User: The target is Chitinase-3-like protein 1 from Spiruromorpha.

Target sequence: MHFHFKGEGKFLPENIPNGLCTHILYAFAKVDELGDSKPFEWNDEDTEWSKGMYSAVTKLRETNPGLKVLLSYGGYNFGSAIFTGIAKSAQKTERFIKSAIAFLRKNNFDGFDLDWEYPVGVAEEHAKLVEAMKTAFVEEAKTSGKQRLLLTAAVSAGKGTIDGSYNV

Starting nanobody, numbered sequentially along the chain: EVQLAESGGGLVEPGGSLRLSCAASGRISDFDTMGWGRQAPGKQRELVATIFSNGLAVYVDSVKGRFTISRDNAKNTVYLQMNSLKPEDTAVYYCNAAIRNPDGGGYISWGQGTQVTVSS

Predicted starting complex, target first:
């Protein structure tokens, strides 16, 4: 069972029964046009004086054995333009992946959820980005000795995306 | 700007209990957090606990199992129940709120503090 969870709202998991969820997809992180990961809100990350929302959601693993907590990038309001620009540039792709890995490890997430809404007309670029991320996560696990970062991706329901994805 | 007022401090024997309260003036949104810090004589202020709008709480290791933070959203009030108090818990306890600005960013508001003294 997967649970999508926005850090801005009342979707924090006070209502999740212990042992019923295997994954939480926590929304969101931002990414800029150069590929650098950023917190969505200033108080998502810990400060000197308060624990942030990223700590709060990842701490749920202490009371939910086996739970994986992934950080979701994108969403409807974020749109497609920055992802498209990243995916079309090898330099930005490399920078994005390195920044995302560092951000996930810093904030103790188990993985990355790509919520690109929507890769219409760019199915090949979407697939290449996902494959590059998968490859990098495998290599990072070998280098760090840590459990491999998980990768999930939202499937677009748009007609062009469905046709393009399966025909290429 | 959110204002915070603490109460409930006092003198207590080791092993005793105290309950601190912090009332906020102004609206605390679902995206804001509240918490407690403390400052012992001659020491720097340190984080104690943070509580989120949904009641999820995070503690520093030194108080886990002894302190409980809670909140009453209808009263805009946060509480710190302190049990099994030790002399090393002696400090001025400060309430805080991490407030999100509508246009992005935010600030931390602090109360004036309430003294807790644990002594025989």
């Amino acid at each position: 069972m997967h649970f999508h969870f926005k850090g801005e709202g009342k979707f924090l998991p006070e209502n999740i029964p212990n042992g019923l969820c295997t994954h939480i997809l926590y929304a969101f992180a931002k990414v800029d046009e150069l590929g650098d990961s950023k917190p969505f809100e200033w108080n998502d990350e810990d400060t000197e004086w308060s624990k942030g929302m990223y700590s709060a959601v990842t701490k749920l693993r202490e009371t939910n054995p086996g739970l994986k907590v992934l950080l979701s990038y994108g969403g409807y309001n974020f749109g497609s333009a920055i992802f498209t620009g990243i995916a079309k540039s090898a330099q930005k792709t490399e920078r994005f992946i390195k920044s995302a890995i560092a951000f996930l490890r810093k904030n103790n997430f188990d993985g990355f959820d790509l919520d690109w809404e929507y890769p219409v007309g760019v199915a090949e670029e979407h697939a290449k980005l996902v494959e590059a991320m998968k490859t990098a996560f495998v290599e990072e696990a070998k280098t760090s000795g840590k459990q491999r970062l998980l990768l999930t991706a939202a499937v677009s329901a748009g007609k062009g995306t469905i046709d393009g994805s399966y025909n290429v | 700007e959110v204002q915070l007022a603490e109460s409930g401090g006092g003198l207590v024997e080791p092993g005793g209990s105290l309950r601190l309260s912090c009332a906020a003036s102004g609206r605390i949104s679902d995206f804001d957090t509240m918490g407690w810090g403390r400052q012992a004589p001659g020491k720097q202020r340190e984080l104690v606990a943070t509580i989120f709008s949904n009641g999820l709480a995070v503690y520093v290791d030194s108080v886990k199992g002894r302190f409980t933070i809670s909140r009453d959203n209808a009263k805009n009030t946060v509480y710190l129940q302190m049990n099994s108090l030790k002399p090393e818990d002696t400090a001025v306890y400060y309430c805080n709120a991490a407030i999100r600005n509508p246009d992005g960013g935010g600030y931390i508001s602090w109360g004036q503090g309430t003294q807790v003294t644990v002594s025989s």

Every structure and binding effect here is a computed prediction, not an experimental measurement.

In the first round, do F52S and R100T give firmer predicted binding than the parent, the best design so far?

Advisor: No, less firm, so the parent stays. The binder's F52, in CDR2, lies against target G52, M53 and A56. Its R100, in CDR3, forms a salt bridge with target E41 and a hydrogen bond with N43. Small polar replacements give up both ring and charge, and the variant has no reliable pose.

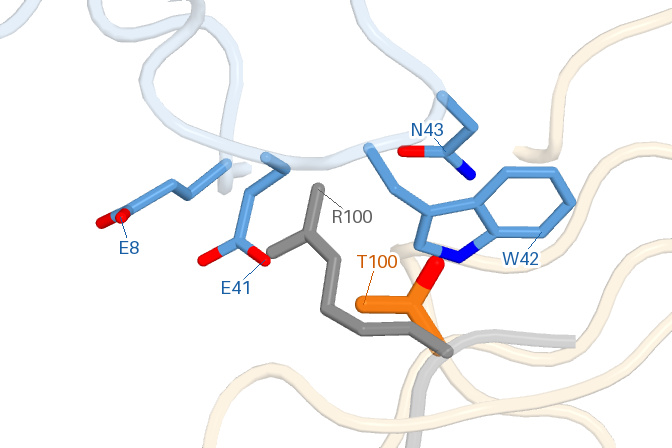
R100T on the parent's pose near target E41, W42 and N43, with the old side chain gray, the new one orange and target residues blue. In every panel, a dashed line is a polar contact in that particular model; a bond that most other predictions lack is treated as absent in the text.

User: What do F31V, F52L and Y107F do to predicted binding strength?

Advisor: It decreases, and the binder's placement becomes uncertain. In the parent, F31 in CDR1 and Y107 in CDR3 only graze the target. I suspect F52L, since leucine is hydrophobic but lacks the flat ring, though it isn't tested alone.

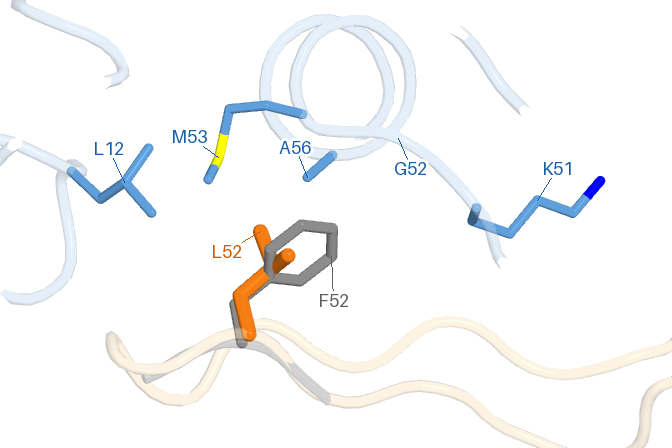
F52L on the parent's pose, beside target G52, M53 and A56.

User: Is the F52R, N96F, R100Y variant predicted to bind less well?

Advisor: Yes, less well, with no trustworthy pose. It puts a charge against the largely nonpolar target patch under F52 and removes the one that pairs with target E41. It also adds bulk where the binder's N96 brushes target W49.

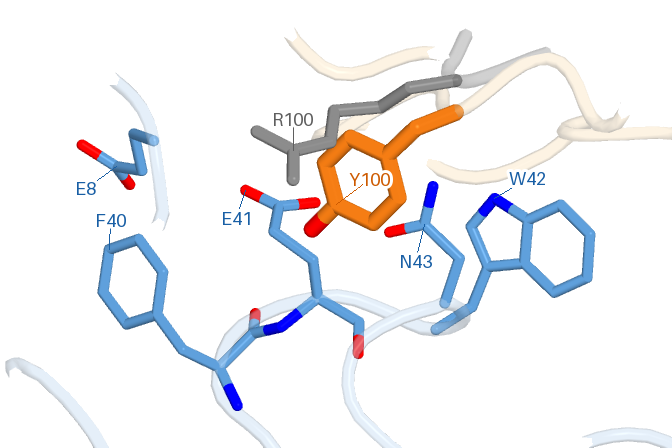
R100Y on the parent's pose, near target E41, W42 and N43.

User: Is modelled binding worse or better with F31H, F52T and G106D?

Advisor: Worse, and the model cannot settle on a pose. Threonine probably covers less of target M53 and A56 than phenylalanine. Aspartate brings a charge to where the binder's G106, in CDR3, skims target W42, while histidine alters only a marginal contact.

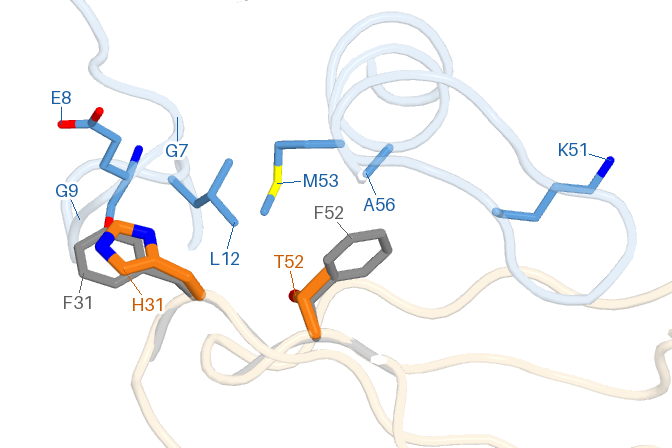
F52T and F31H on the parent's pose, near target E8, G9, M53 and A56.

User: Should F52D and N54V make the binder stickier?

Advisor: No, it is predicted to be less sticky, with no dependable pose. Burying aspartate against target M53 and A56 would likely be costly. Valine also removes the amide of the binder's N54, a CDR2 residue lightly touching target L12 and E14.

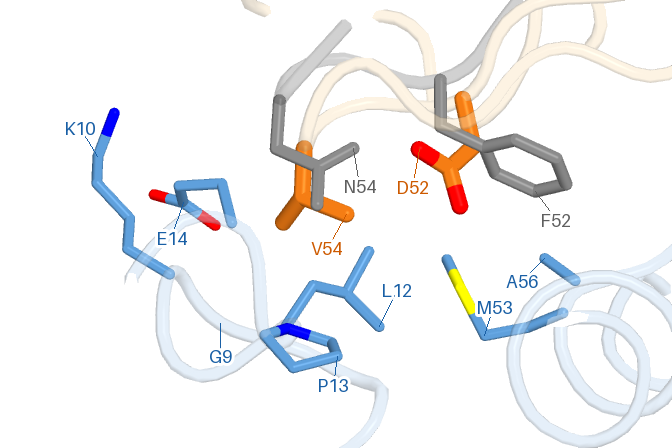
F52D and N54V on the parent's pose, near target L12, E14, M53 and A56.

User: Would F52L with G106Q hold the target more firmly?

Advisor: No, the predicted hold is weaker and the pose uncertain. Leucine has now lost with different companions, which adds to the case for the binder's F52, but glutamine could also crowd target W42.

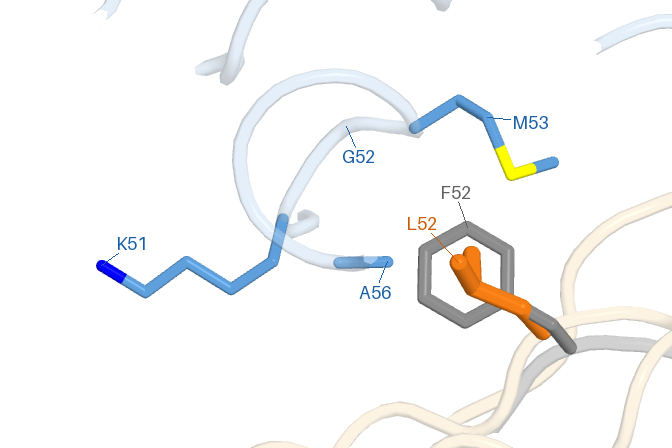
F52L on the parent's pose, beside target K51, G52, M53 and A56.

User: How do F31L and G106D affect computed binding strength?

Advisor: It falls, again without a credible pose, although the binder keeps F52. F31 only grazes target E8, G9 and N43, and G106 only grazes W42, so contacts explain little. The loops' shapes may be affected.

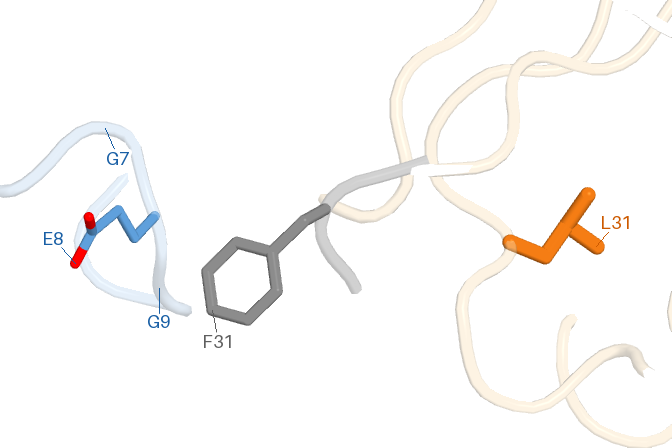
F31L on the parent's pose, near target G7, E8 and G9.

User: Do T33Q, G106P and I108V lower predicted binding?

Advisor: No, they raise it greatly, and this becomes the parent. The binder's T33, in CDR1, had no steady contact, whereas the longer glutamine rests on target W42 and hydrogen-bonds to N43 and S50. Proline at 106 meets target W42 and W49, and may stiffen CDR3. Valine at 108 keeps target W49 but releases W42.

Elsewhere, the binder's D32 and T50 gain hydrogen bonds to target W42 and S50, respectively, and its K64 pairs with target E62. Some contacts go, including the backbone hydrogen bond from its I99 to target W42.

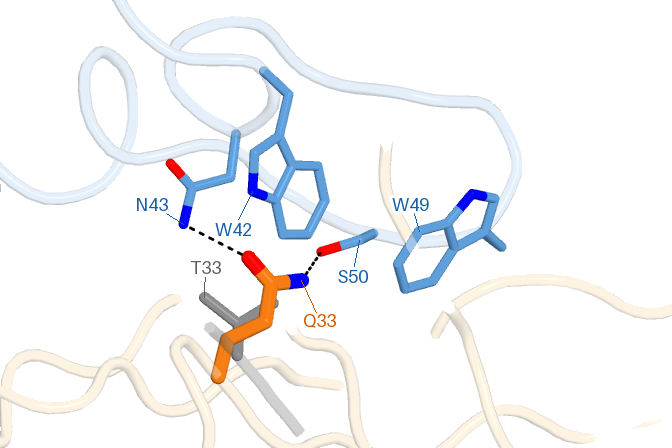
T33Q among target W42, N43, W49 and S50.

User: Is the prediction worse or better with Q33T and P106G?

Advisor: Much worse. Threonine loses the hydrogen bonds to target N43 and S50, and glycine hardly reaches target W42. Only I108V remains from the previous round, so that gain appears to need the binder's Q33, P106 or both.

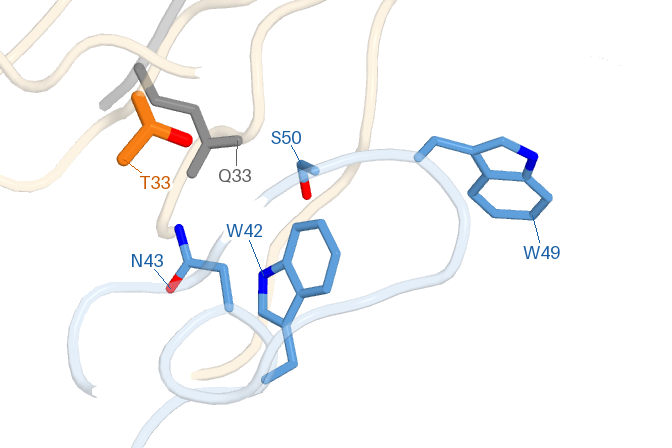
Q33T beside target W42, N43, W49 and S50.

User: Do Q33Y and N54L make the modelled binder stickier?

Advisor: No, far less sticky, with no reliable pose. Tyrosine may be too bulky to reproduce glutamine's bonds to target N43 and S50. Leucine's side chain cannot make the hydrogen bond that the binder's N54 now forms with the backbone of target L12.

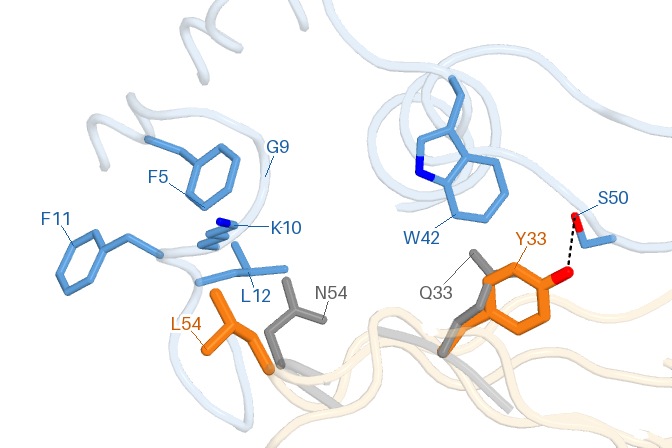
N54L and Q33Y near target L12, W42 and S50.

User: I'm curious whether N54M, L56F and R100Q give a firmer predicted hold.

Advisor: No, a much weaker one. Methionine trades the bond to target L12's backbone for packing on F11, L12 and M53. Phenylalanine at CDR2 position 56 keeps target M53 and A56 and swaps L12 for L60, while the binder's F52 slips off A56. Glutamine retains target W42 but loses the E41 salt bridge. The new packing apparently cannot repay these losses.

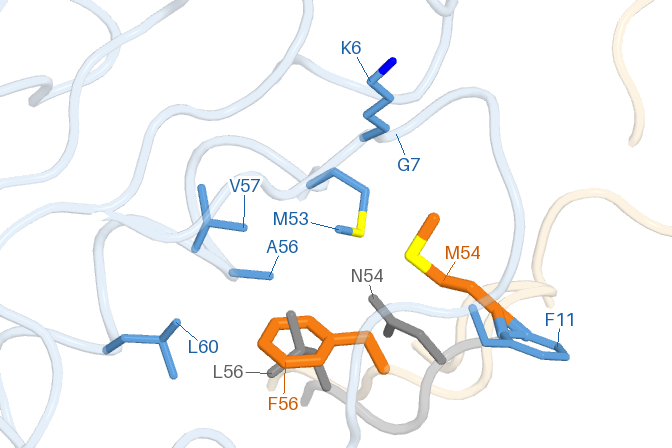
L56F and N54M near target F11, M53, A56 and L60.

User: What is the predicted impact of F52Q, P106Y and V108F?

Advisor: Binding strength drops sharply, and no convincing pose emerges. Glutamine makes the contact with target M53 and A56 polar. The new rings replace compact residues against target W42 and W49, where they may not fit.

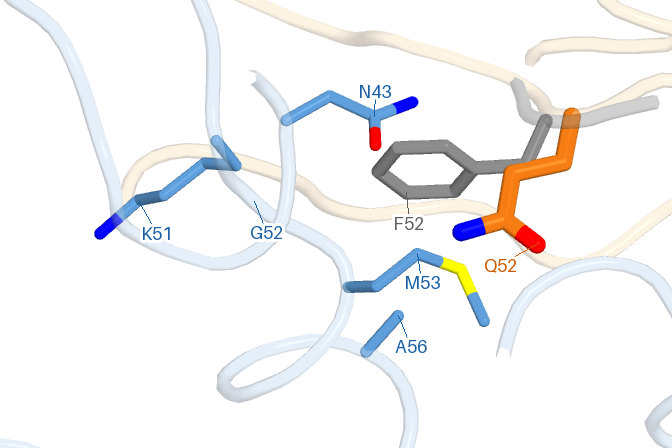
F52Q on the parent's pose, near target G52, M53 and A56.

User: Is the I99K, R100K variant expected to bind less well?

Advisor: No, it is predicted to bind better and becomes the parent. The binder's I99 had no steady contact, and lysine there just brushes target W42. K100 keeps arginine's packing on W42, though the salt bridge to target E41 is absent from this model. The binder's D32 also settles against W42. Extra positive charge near E41 might help, but the contacts don't clearly explain the gain.

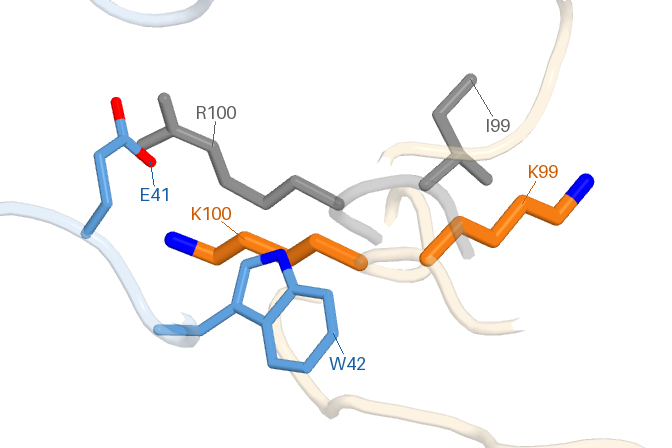
R100K and I99K beside target E41 and W42.

User: Is computed binding worse or better with F52A and P106L?

Advisor: Far worse, with the pose in doubt. Alanine strips away the ring covering target G52, M53 and A56. Leucine gives up proline's rigidity against target W42. Either could be responsible.

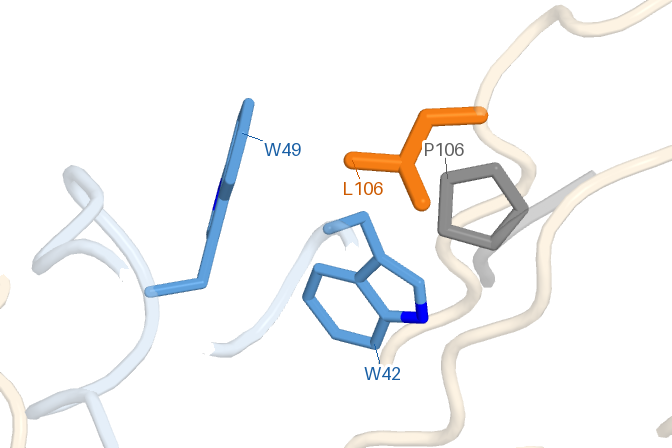
P106L beside target W42 and W49.

User: Are S53G and V58Q predicted to add stickiness?

Advisor: No, they reduce it greatly. CDR2 position 53 has no steady contact either way, though glycine may loosen the loop. The binder's V58 sits against target K51, A56 and K59, and glutamine gains a hydrogen bond to S55 but loses K59. The binder's T50 also loses its bond to target K51's backbone, and its F52 leaves A56, suggesting a poorer fit across CDR2.

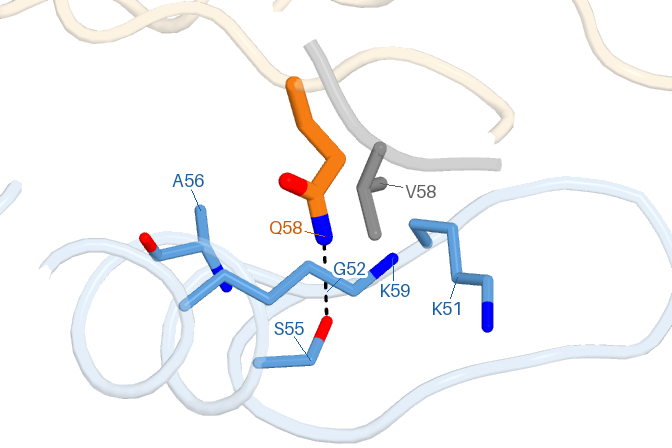
V58Q among target K51, S55, A56 and K59.

User: Do G55T and Y59V leave the target more firmly bound in the model?

Advisor: Yes, more firmly, and both carry forward. The binder's G55, in CDR2, had no steady contact, while threonine leans on target E14 and hydrogen-bonds to its backbone. Position 59 only grazes target K51 before and after, so G55T is the likelier contributor, though it isn't isolated. The binder's L56 gains target V57 and L60, and its T50 gains packing on target K51 while losing the bond to S50.

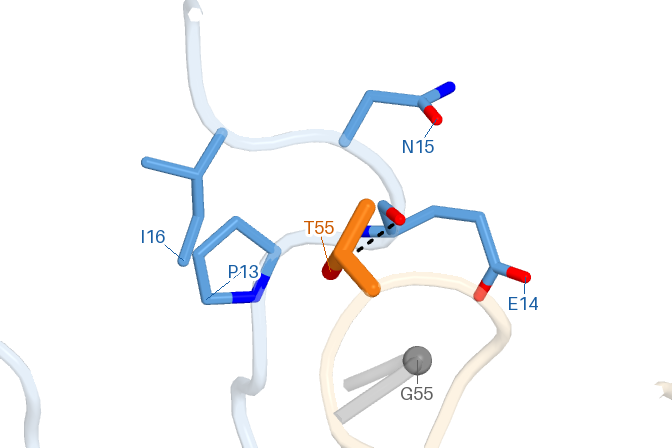
G55T near target P13, E14 and N15, with the old binder laid onto the new pose.

User: How does predicted binding strength respond to F52N and S53R?

Advisor: It falls steeply, leaving no dependable pose. Asparagine is a small, polar substitute for the ring on target M53 and A56. The binder's S53 skims target P13 and E14, so arginine might seem a partner for E14, but no such pairing can be established.

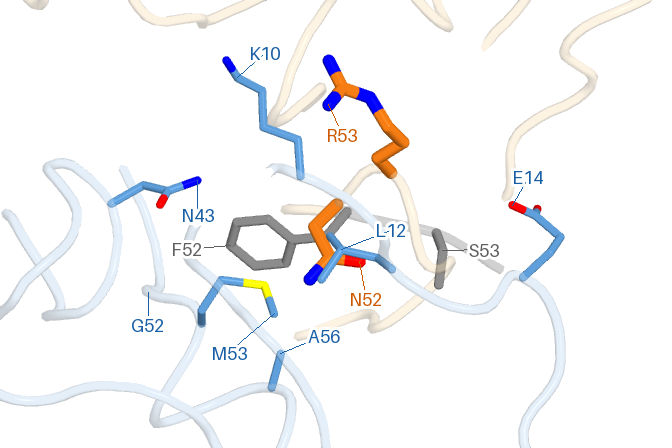
F52N and S53R on the parent's pose, near target E14, M53 and A56.

User: Does the D32T, F52M, G104S variant bind less well in the prediction?

Advisor: Yes, far less well. Threonine still touches target W42 but lacks aspartate's hydrogen bond to it, and serine loses glycine's faint contact there. Methionine reaches target G52, M53 and A56 just as phenylalanine does, so the lost bond or a looser fit may be the cause.

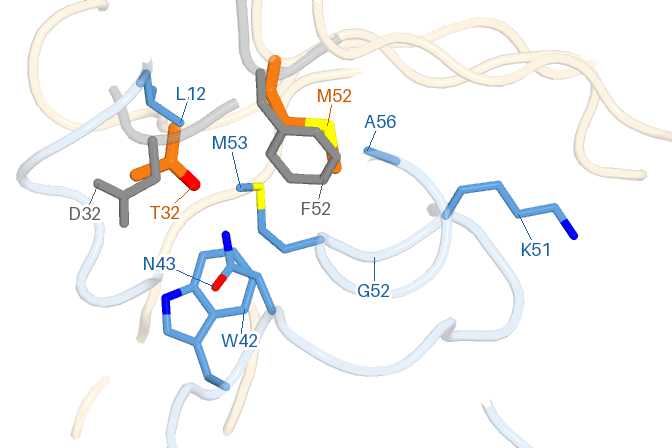
F52M and D32T near target W42, G52, M53 and A56.

User: Which design is best overall, and what does this target want?

Advisor: The best carries T33Q, G55T, Y59V, I99K, R100K, G106P and I108V. Its predicted binding is far better than the start's, and its interface is modelled with confidence.

Final sequence: EVQLAESGGGLVEPGGSLRLSCAASGRISDFDQMGWGRQAPGKQRELVATIFSNTLAVVVDSVKGRFTISRDNAKNTVYLQMNSLKPEDTAVYYCNAAKKNPDGGPYVSWGQGTQVTVSS

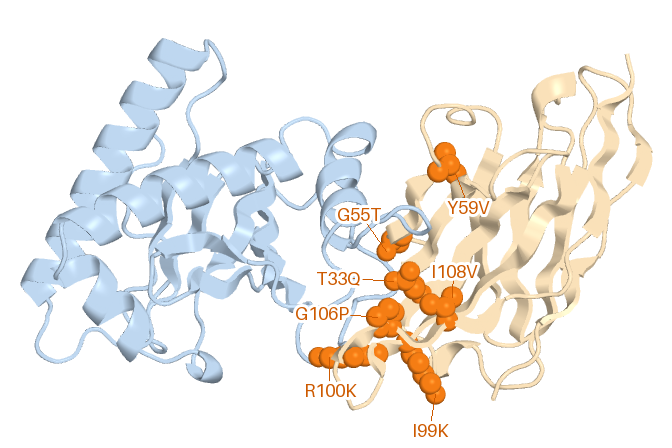
The whole final complex, target pale blue and binder pale orange, with side chains that differ from the start as orange spheres.

The predictions favor compact nonpolar residues around target W42 and W49, namely the binder's A98, P106 and V108, with framework L47 and W110 also covering W49. Beside them they favor hydrogen-bonding side chains: binder D32 for target W42, and binder Q33 for target N43 and S50.

Along the target surface from K51 to L60, they favor the binder's aromatic F52 and aliphatic L56 and V58. Binder threonines at 50 and 55 suit the backbone of target K51 and E14, respectively. Positive charges complete the interface, with binder K100 pairing with target E41 in the final model and binder K64 with target E62.

The predictions argue against replacing the binder's F52, putting large or charged residues at 106, or sacrificing hydrogen bonds and salt bridges for hydrophobic bulk. Because replacements came in groups, each preference remains an inference.